# An Antibody Fv Against the Acidic Helical Face of Cytochrome b-c1 Complex Subunit 6

A glutamate lies at the centre of this site on cytochrome b-c1 complex subunit 6, where loops from both chains of the starting antibody Fv converge on it. Other acidic residues flank it along a helix, interspersed with leucine, alanine and serine. None of the binders described here has been made or assayed, and their structures and binding effects are predictions.

Target sequence: SGGRGDPLTTLREHCEQTEKCAKARERLELCDARVSSRSDTEEQCTEELFDFLHARDHCVAHKLFSKLK

Starting Fv: VH: EVQLVESGGDLVKPGGSLKLSCAASGFTLSKYRMSWVRQTPDKRLEWVATIWRDGSTTYYPDTVKGRFTISRDNAKNTLYLQMSSLKSEDTAMYYCTRYDYKYGGLGSVMAYWGQGTSVTVSS VL: NIMMTQSPSSLAVSAGEKVTMNCKSSQSLFKKLFLGNALAWYQQKPGQSPKLLIYWASNRDSGVPDRFTGSGSGTDFTLTISSVQTEDLAVYYCHQMFIRTALTFGGGTKLEIK

In silico complex, binder last:
């Protein structure tokens, strides 16, 4: 992990717990469930991962900028 | 305070049916993936059903597939396990569990467990 | 299905001693996309339901004392209690989440305090 005292890591942790990120995480984990249960698939869940990271990082960016006001 | 309270466990005969309930409080059930896990008399833990947040995606191991149905009633904030064609090997303590999302990007884990409800299948 | 094998099945130690218990999976639990191992450890004290201790092989859940350490990767995993307390009397289970449609648990390691 990136360390518990790091302010950016703390914001990422908070943002990952939001409902928007929870929904994106669920889609990622459903994709993973599908892929892991099938040995014959070449499907990867990279789009779902990027969607989750985008949602989290959008949350982080919003909270950082709200503090600059 | 997240709480999960299972009920509906009973003594039933082989071939019988039983519906277990799990009353959730302190959180909105429909926002979380939920599972049932049972503990057999020899203390082994066996996963028996999962319902995903969408309420329609469900998974079961082959040992119970076709006999058990996981469901939920969002208005009552209650999870269910409908069991049919019960066998002696279904004798166990049945726990409902709630998944929690964990930092680190690896996904959700069964983080909250109820106290369990006991099912005995015997002649 | 992924078979999870725990050893030893039971052990007894004195309070203050270090305890190490092992969990081996029949296939690797490492998820490339997530750069982590899909393994958790649960503690079940007498008369209680299981409680999450360790997720993703090495991360302590909230409120778990730092004397509990999860380690290992791939197929071999270890739970260590650096200085056993009397309240650590429990059965410890490992659990794989690599195949989310076919979740499995180890058979457990029973820890007794002399």
């Amino acid at each position: 992990s990136g360390g518990r005292g790091d302010p950016l890591t703390t914001l990422r942790e908070h943002c990952e717990q939001t409902e928007k990120c929870a929904k994106a995480r669920e889609r990622l984990e459903l994709c993973d469930a599908r892929v892991s249960s099938r040995s014959d698939t070449e499907e990867q869940c990279t789009e779902e991962l990027f969607d989750f990271l985008h949602a989290r990082d959008h949350c982080v960016a919003h909270k950082l900028f709200s503090k600059l006001k | 305070e997240v709480q999960l309270v299972e009920s509906g466990g009973d003594l039933v005969k082989p071939g019988g049916s039983l519906k277990l309930s799990c009353a959730a409080s302190g959180f909105t059930l429909s926002k979380y993936r939920m599972s049932w896990v049972r503990q057999t008399p020899d203390k082994r833990l066996e996963w028996v059903a999962t319902i995903w947040r969408d309420g329609s995606t469900t998974y079961y191991p082959d040992t119970v597939k076709g006999r058990f149905t996981i469901s939920r009633d969002n208005a009552k904030n209650t999870l269910y396990l409908q069991m049919s064609s019960l066998k002696s090997e279904d004798t166990a303590m049945y726990y409902c569990t709630r998944y929690d999302y964990k930092y680190g990007g690896l996904g959700s884990v069964m983080a909250y467990w109820g106290q369990g409800t006991s099912v005995t299948v015997s002649s | 299905n992924i078979m999870m094998t725990q050893s030893p099945s039971s052990l007894a130690v004195s309070a203050g001693e270090k305890v190490t218990m092992n969990c081996k999976s029949s296939q690797s639990l490492f998820k490339k996309l997530f750069l982590g191992n899909a393994l958790a450890w649960y503690q079940q004290k007498p008369g209680q339901s299981p409680k999450l201790l360790i997720y993703w092989a090495s991360n302590r859940d909230s409120g778990v004392p730092d004397r509990f350490t999860g380690s290992g990767s791939g197929t071999d995993f270890t739970l260590t209690i650096s200085s056993v307390q009397t309240e650590d009397l429990a059965v410890y289970y490992c659990h794989q989440m690599f195949i989310r449609t076919a979740l499995t648990f180890g058979g457990g390691t029973k820890l007794e305090i002399k």

Binder residues are marked HC for the heavy chain or LC for the light chain, and unmarked residues belong to the target. Numbering is sequential along each chain, which makes the central glutamate Glu29. Each round mutates the incumbent, the best design so far, and its mutations carry forward only if the variant takes that place.

## The surroundings of Glu29

Round 1 makes the mutations HC D54E + LC I99V, at residues that only graze Leu30 and Ser36, respectively. The variant is expected to be a comparable binder, so the starting design stays. HC Glu54 rests against Glu26, while LC Val99 remains marginal. Such conservative exchanges at the rim probably alter too little to matter.

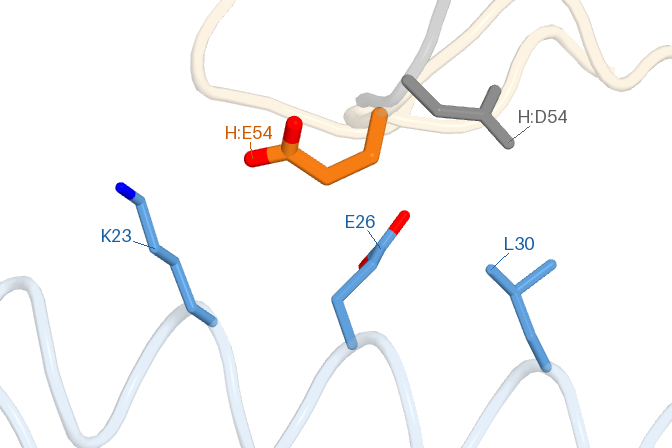
HC D54E beside Lys23, Glu26 and Leu30, with the old side chain in gray, the new one in orange and target residues in blue. Dashes in these pictures mark polar contacts in a single prediction; the text counts only contacts that most of the models share.

In round 2, HC S108K replaces a serine that hydrogen-bonds to Glu29 through its backbone and side chain. Predicted binding is essentially unchanged, and the incumbent stands. The lysine finds no lasting partner, and the Fv shifts. HC Tyr101 now hydrogen-bonds to Glu29, and HC Arg53 takes over the Glu26 salt bridge from HC Arg33, which may offset the losses.

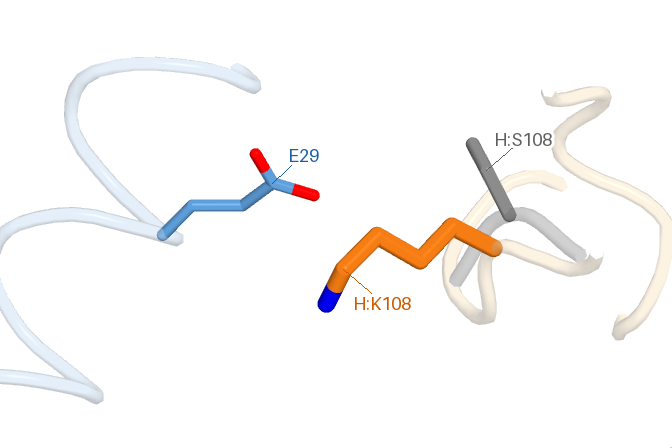
HC S108K near Glu29, with the old binder superposed on the new pose.

Round 3 introduces LC R100P, removing an arginine that forms salt bridges with Glu29 and Asp32 and lies against Ala33. The result is expected to be a stronger binder and becomes the incumbent. Proline keeps only the Ala33 contact, and HC Arg33 stops packing against Glu29, so the contacts do not explain the gain. Proline may stiffen the loop usefully, and exposed salt bridges often repay little beyond the cost of shedding water.

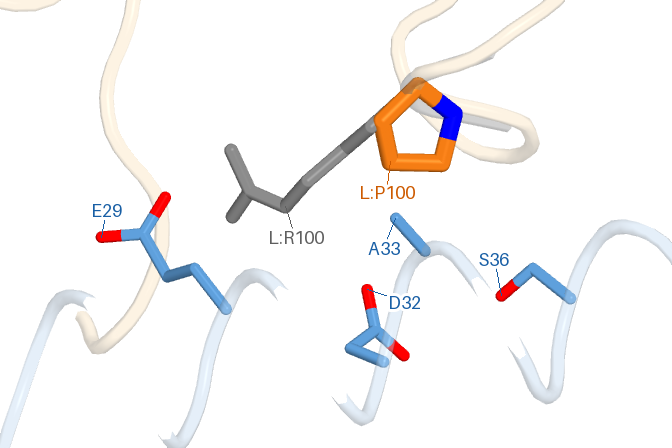
LC R100P with Glu29, Asp32, Ala33 and Ser36.

Round 4, HC L106R + HC S108F, changes a leucine with no settled contact and again the serine bonded to Glu29. This variant is expected to be neither a stronger nor a weaker binder, and it is set aside. The arginine merely brushes Arg25, Leu28, Leu49 and Phe52, while the phenylalanine has no stable partner. HC Tyr101 again picks up Glu29, suggesting why the serine is replaceable.

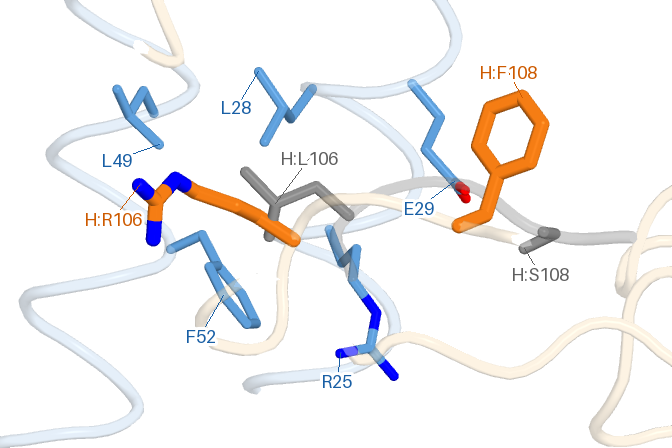
HC L106R + HC S108F with Arg25, Leu28, Glu29, Leu49 and Phe52.

## The nonpolar patches at Leu30 and Leu28

Round 5 combines HC W52F + HC Y59W + LC M97Y. HC Trp52 covers Glu26, Glu29, Leu30 and Ala33, whereas the other residues make no consistent contact. A stronger binder is expected, and all three mutations carry forward.

The smaller HC Phe52 gives up only Ala33, which HC Trp59 now covers, and LC Tyr97 stays unengaged. Elsewhere, the backbones of HC Gly104 and HC Gly105 gain hydrogen bonds to Arg56 and Arg25, respectively, and the Glu26 salt bridge passes from HC Arg33 to HC Arg53. Sharing the helix surface between aromatic side chains may improve the fit, although no single mutation can be credited.

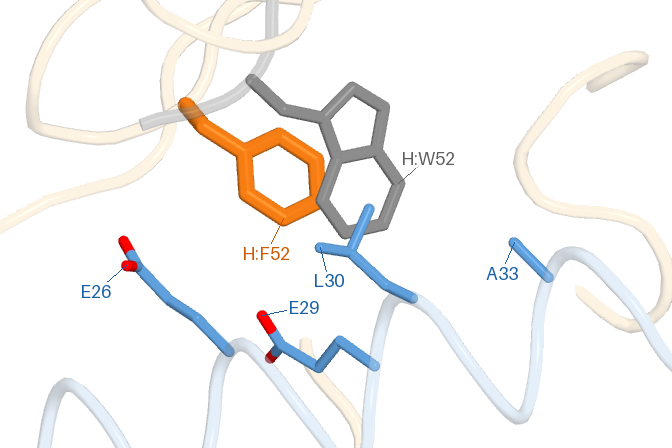
HC W52F against Glu26, Glu29, Leu30 and Ala33.

In round 6, HC F52Y + LC R60L adds a hydroxyl to the ring lying on Glu26, Glu29 and Leu30, and replaces an arginine outside the interface. The variant is expected to be a weaker binder and is dropped. HC Tyr52 loses Glu29, and HC Trp59 leaves Ala33. The hydroxyl plausibly disturbs the seating of both aromatics, though the LC mutation may contribute.

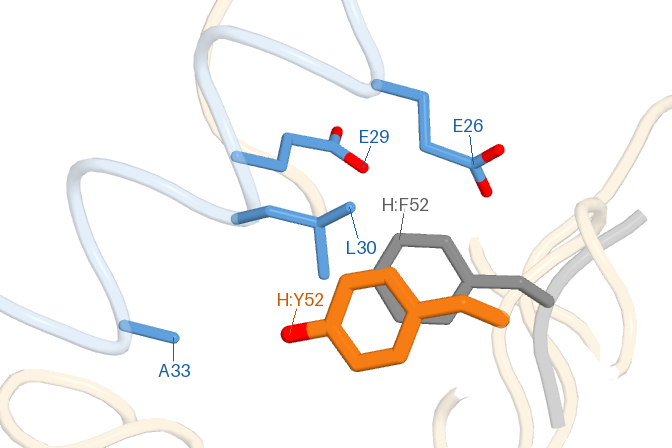
HC F52Y with Glu26, Glu29, Leu30 and Ala33.

Round 7 tries LC F34L + LC R60D, altering a phenylalanine that rests on Leu28 and Asp32 along with the same outlying arginine. Expected binding is similar, and the incumbent remains. Neither new residue holds a contact with the target, so the ring's packing appears to contribute little. The tolerance at LC position 60 also points, tentatively, to HC Tyr52 as the difficulty in round 6.

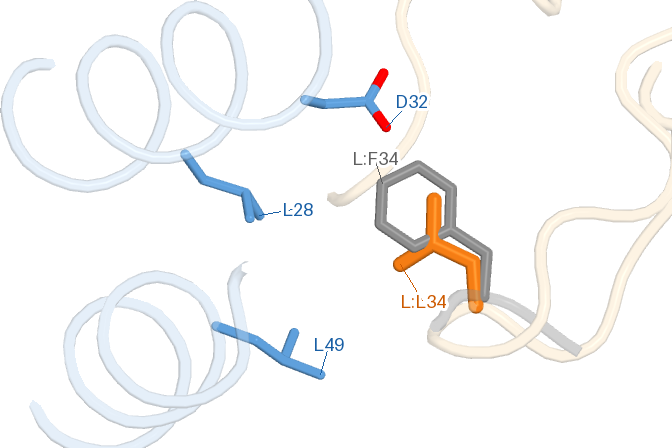
LC F34L near Leu28, Asp32 and Leu49.

Round 8 brings HC F52R + HC T57D + LC K31S. The phenylalanine spans Glu26, Glu29 and Leu30, the threonine touches Leu30, and the lysine forms a salt bridge with Asp32. This combination is expected to be a much weaker binder and is rejected. It cannot be placed reliably on the target, so its contacts are unknown. Surrounding the nonpolar Leu30 with charges is a plausible cost, as is losing the partner for Asp32.

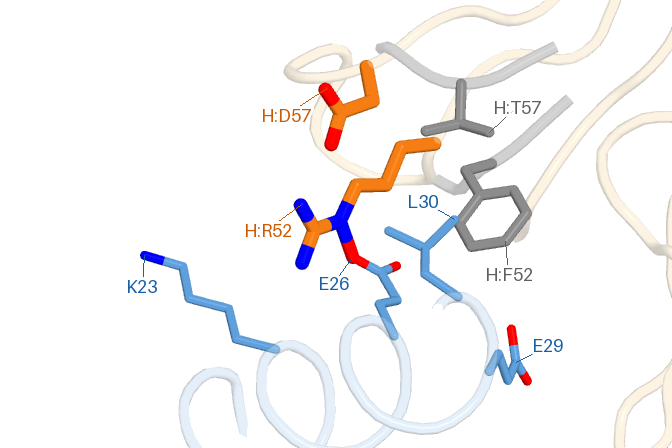
HC F52R + HC T57D with Lys23, Glu26, Glu29 and Leu30.

Round 9, HC F52L + LC F98L, replaces the same HC ring and an LC phenylalanine that meets Ser36 through packing and a backbone hydrogen bond. The prediction is a weaker binder, leaving the incumbent in place. HC Leu52 reaches only Leu30, LC Leu98 scarcely meets Ser36, and HC Gly104 loses its bond to Arg56. Leucine probably cannot span the helix as a flat ring does, but either mutation could be responsible.

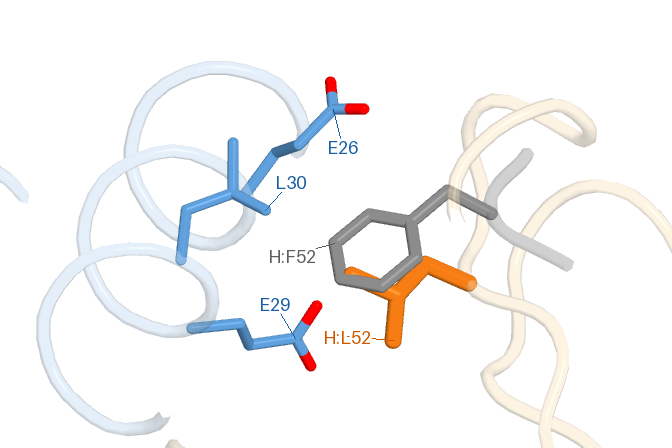
HC F52L beside Glu26, Glu29 and Leu30.

In round 10, HC T57V exchanges a hydroxyl for a methyl group on the threonine touching Leu30. An equivalent binder is expected, and threonine is retained. Valine makes the same contact, suggesting that a small branched shape suffices here, with or without the hydroxyl.

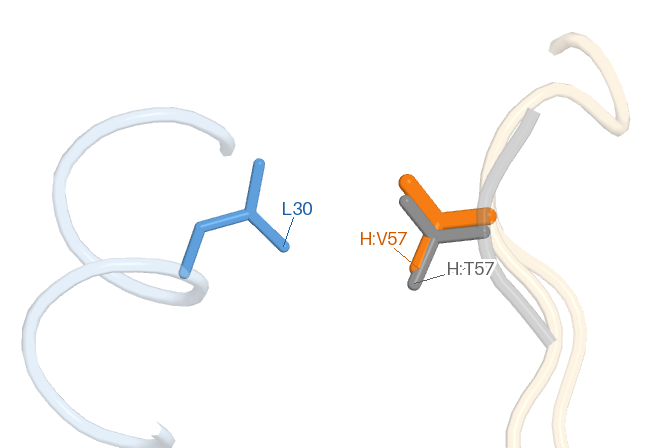
HC T57V next to Leu30.

## The first hypervariable loops, from Gln17 to Leu49

Round 11 applies LC L33I to a leucine nestled against Cys45 and Leu49. The variant is expected to bind about as well as the incumbent and does not displace it. Isoleucine keeps Leu49 but lets go of Cys45, so this nonpolar patch seems to allow some variation in shape.

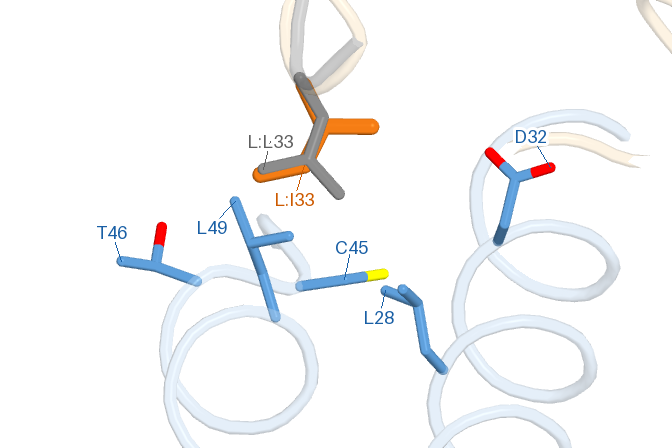
LC L33I with Leu28, Asp32, Cys45, Thr46 and Leu49.

Round 12, HC K31N + HC Y32Q + LC L33V, shortens that leucine and changes HC residues that lightly touch Gln17. A far weaker binder is expected, and none of the mutations is kept.

Yet HC Asn31 hydrogen-bonds to the Gln17 backbone, rests on Ala22 and bonds to Arg25 through its own backbone. HC Gln32 also bonds to Gln17, and LC Val33 retains Cys45 and Leu49. Although HC Gly105 loses its bond to Arg25, the contacts do not account for so large a decline. New hydrogen bonds may bring little when they merely replace bonds to water.

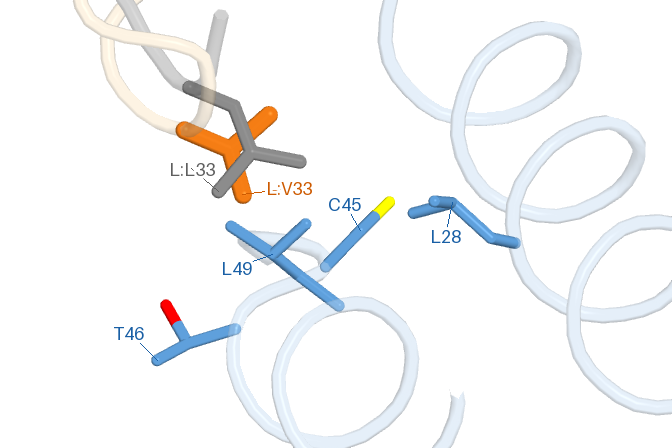
LC L33V with Leu28, Cys45, Thr46 and Leu49.

In round 13, HC R33N + LC K31H replaces the residues that form salt bridges with Glu29 and Asp32, respectively. The variant is expected to be a stronger binder and takes over as incumbent. HC Asn33 hydrogen-bonds to Glu29, LC His31 both bonds to and lies against Asp32, and LC Ile99 settles onto Ser36. The gain comes despite HC Asp54 approaching the like-charged Glu26. Compact, largely neutral donors may satisfy the carboxylates at a lower desolvation cost, although the individual effects cannot be separated.

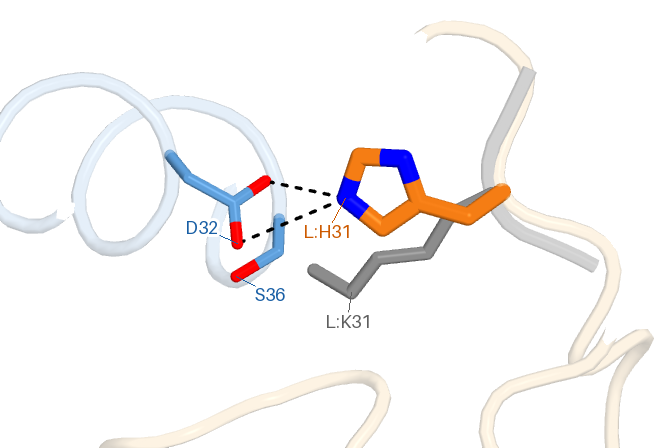
LC K31H beside Asp32 and Ser36.

## The third heavy-chain loop and the Ala33 flank

Round 14 makes HC G104R, at a glycine whose backbone hydrogen-bonds to Arg56. No appreciable change in binding is predicted, so glycine stays. Arginine preserves the bond and adds no contact, as befits an interaction that needs only the main chain.

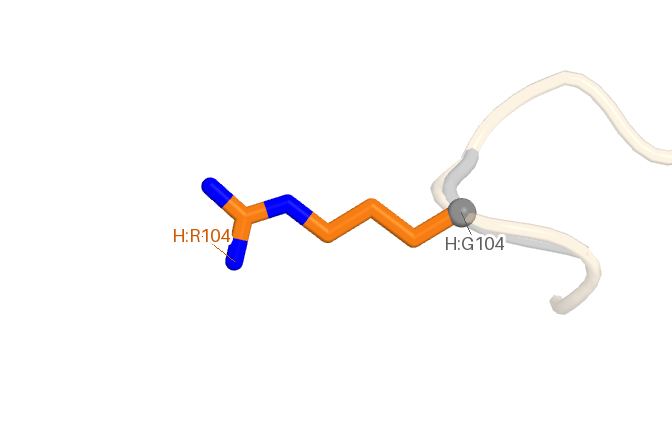
HC G104R, with no target residue near enough to be shown.

Round 15 joins HC Y32K + HC W59Y + LC I99P. The tyrosine skims Gln17, the tryptophan covers Ala33, and the isoleucine lies along Ser36 and Ser37. The resulting Fv is expected to be a much weaker binder and is discarded.

HC Lys32 has no regular partner, HC Tyr59 still meets Ala33, and LC Pro99 keeps only Ser36. HC Tyr103 and HC Leu106 gain packing, but HC Phe52 loses Glu26 and the backbone bonds to Arg25 and Arg56 disappear. The cost may therefore lie in a wider rearrangement that cannot be traced to one mutation.

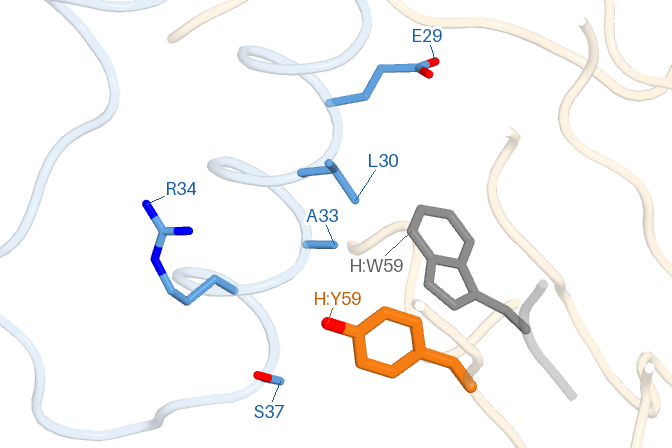
HC W59Y with Glu29, Leu30, Ala33, Arg34 and Ser37.

Round 16, HC Y101H + LC H31L, changes the tyrosine that lies across Arg25 and Glu29 and hydrogen-bonds to the latter, together with the histidine bonded to Asp32. The expectation is a far weaker binder, and the incumbent holds. No dependable binding geometry emerges from which to read contacts. Leucine cannot donate a side-chain hydrogen bond and histidine lacks tyrosine's reach, so both carboxylates may lose a partner.

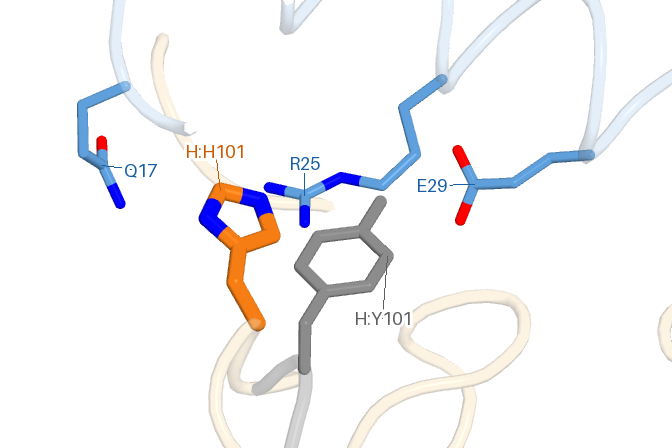
HC Y101H with Gln17, Arg25 and Glu29, the variant superposed on the earlier design's pose.

## What the helical face asks of a binder

The best design is the incumbent from round 13, carrying HC R33N + HC W52F + HC Y59W + LC K31H + LC M97Y + LC R100P. It is expected to be a much stronger binder than the starting Fv, and its interface is modelled with moderate confidence.

Final Fv: VH: EVQLVESGGDLVKPGGSLKLSCAASGFTLSKYNMSWVRQTPDKRLEWVATIFRDGSTTWYPDTVKGRFTISRDNAKNTLYLQMSSLKSEDTAMYYCTRYDYKYGGLGSVMAYWGQGTSVTVSS VL: NIMMTQSPSSLAVSAGEKVTMNCKSSQSLFHKLFLGNALAWYQQKPGQSPKLLIYWASNRDSGVPDRFTGSGSGTDFTLTISSVQTEDLAVYYCHQYFIPTALTFGGGTKLEIK

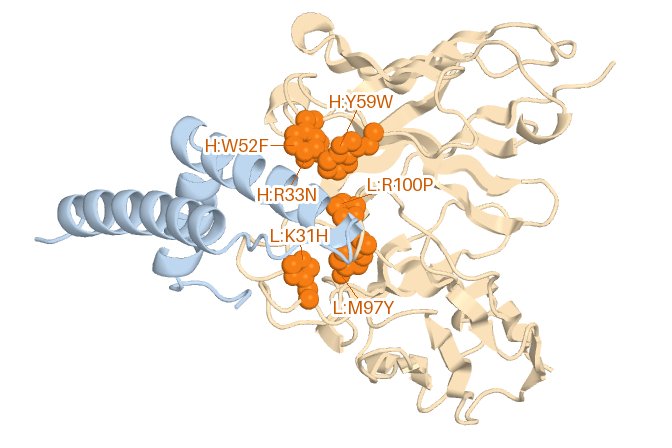
The final complex, with the target in pale blue, the binder in pale orange and side chains that differ from the start as orange spheres.

Although the site is acidic, the predictions favor largely neutral hydrogen-bond donors at its centre: HC Asn33 and HC Tyr101 for Glu29, and LC His31 for Asp32. Salt bridges persist toward one end, where HC Arg53 meets Glu19 and Glu26 and HC Asp54 meets Lys23. Over Leu30 and Ala33, the preferred arrangement combines the aromatic HC Phe52 and HC Trp59 with the compact LC Pro100. Nonpolar LC Leu33 and HC Leu106 cover Leu49, while the binder's backbone engages Arg25, Ser36 and Arg56.

HC positions 57, 104 and 108 and LC position 34 appear to tolerate the substitutions tried. The predictions disfavor variants with tyrosine, leucine or arginine at HC position 52, with serine or leucine at LC position 31, or with HC Tyr32 replaced, though each caution rests on combined mutations. Overall, they favor well-seated rings and well-placed donors, and show no benefit from simply adding positive charge.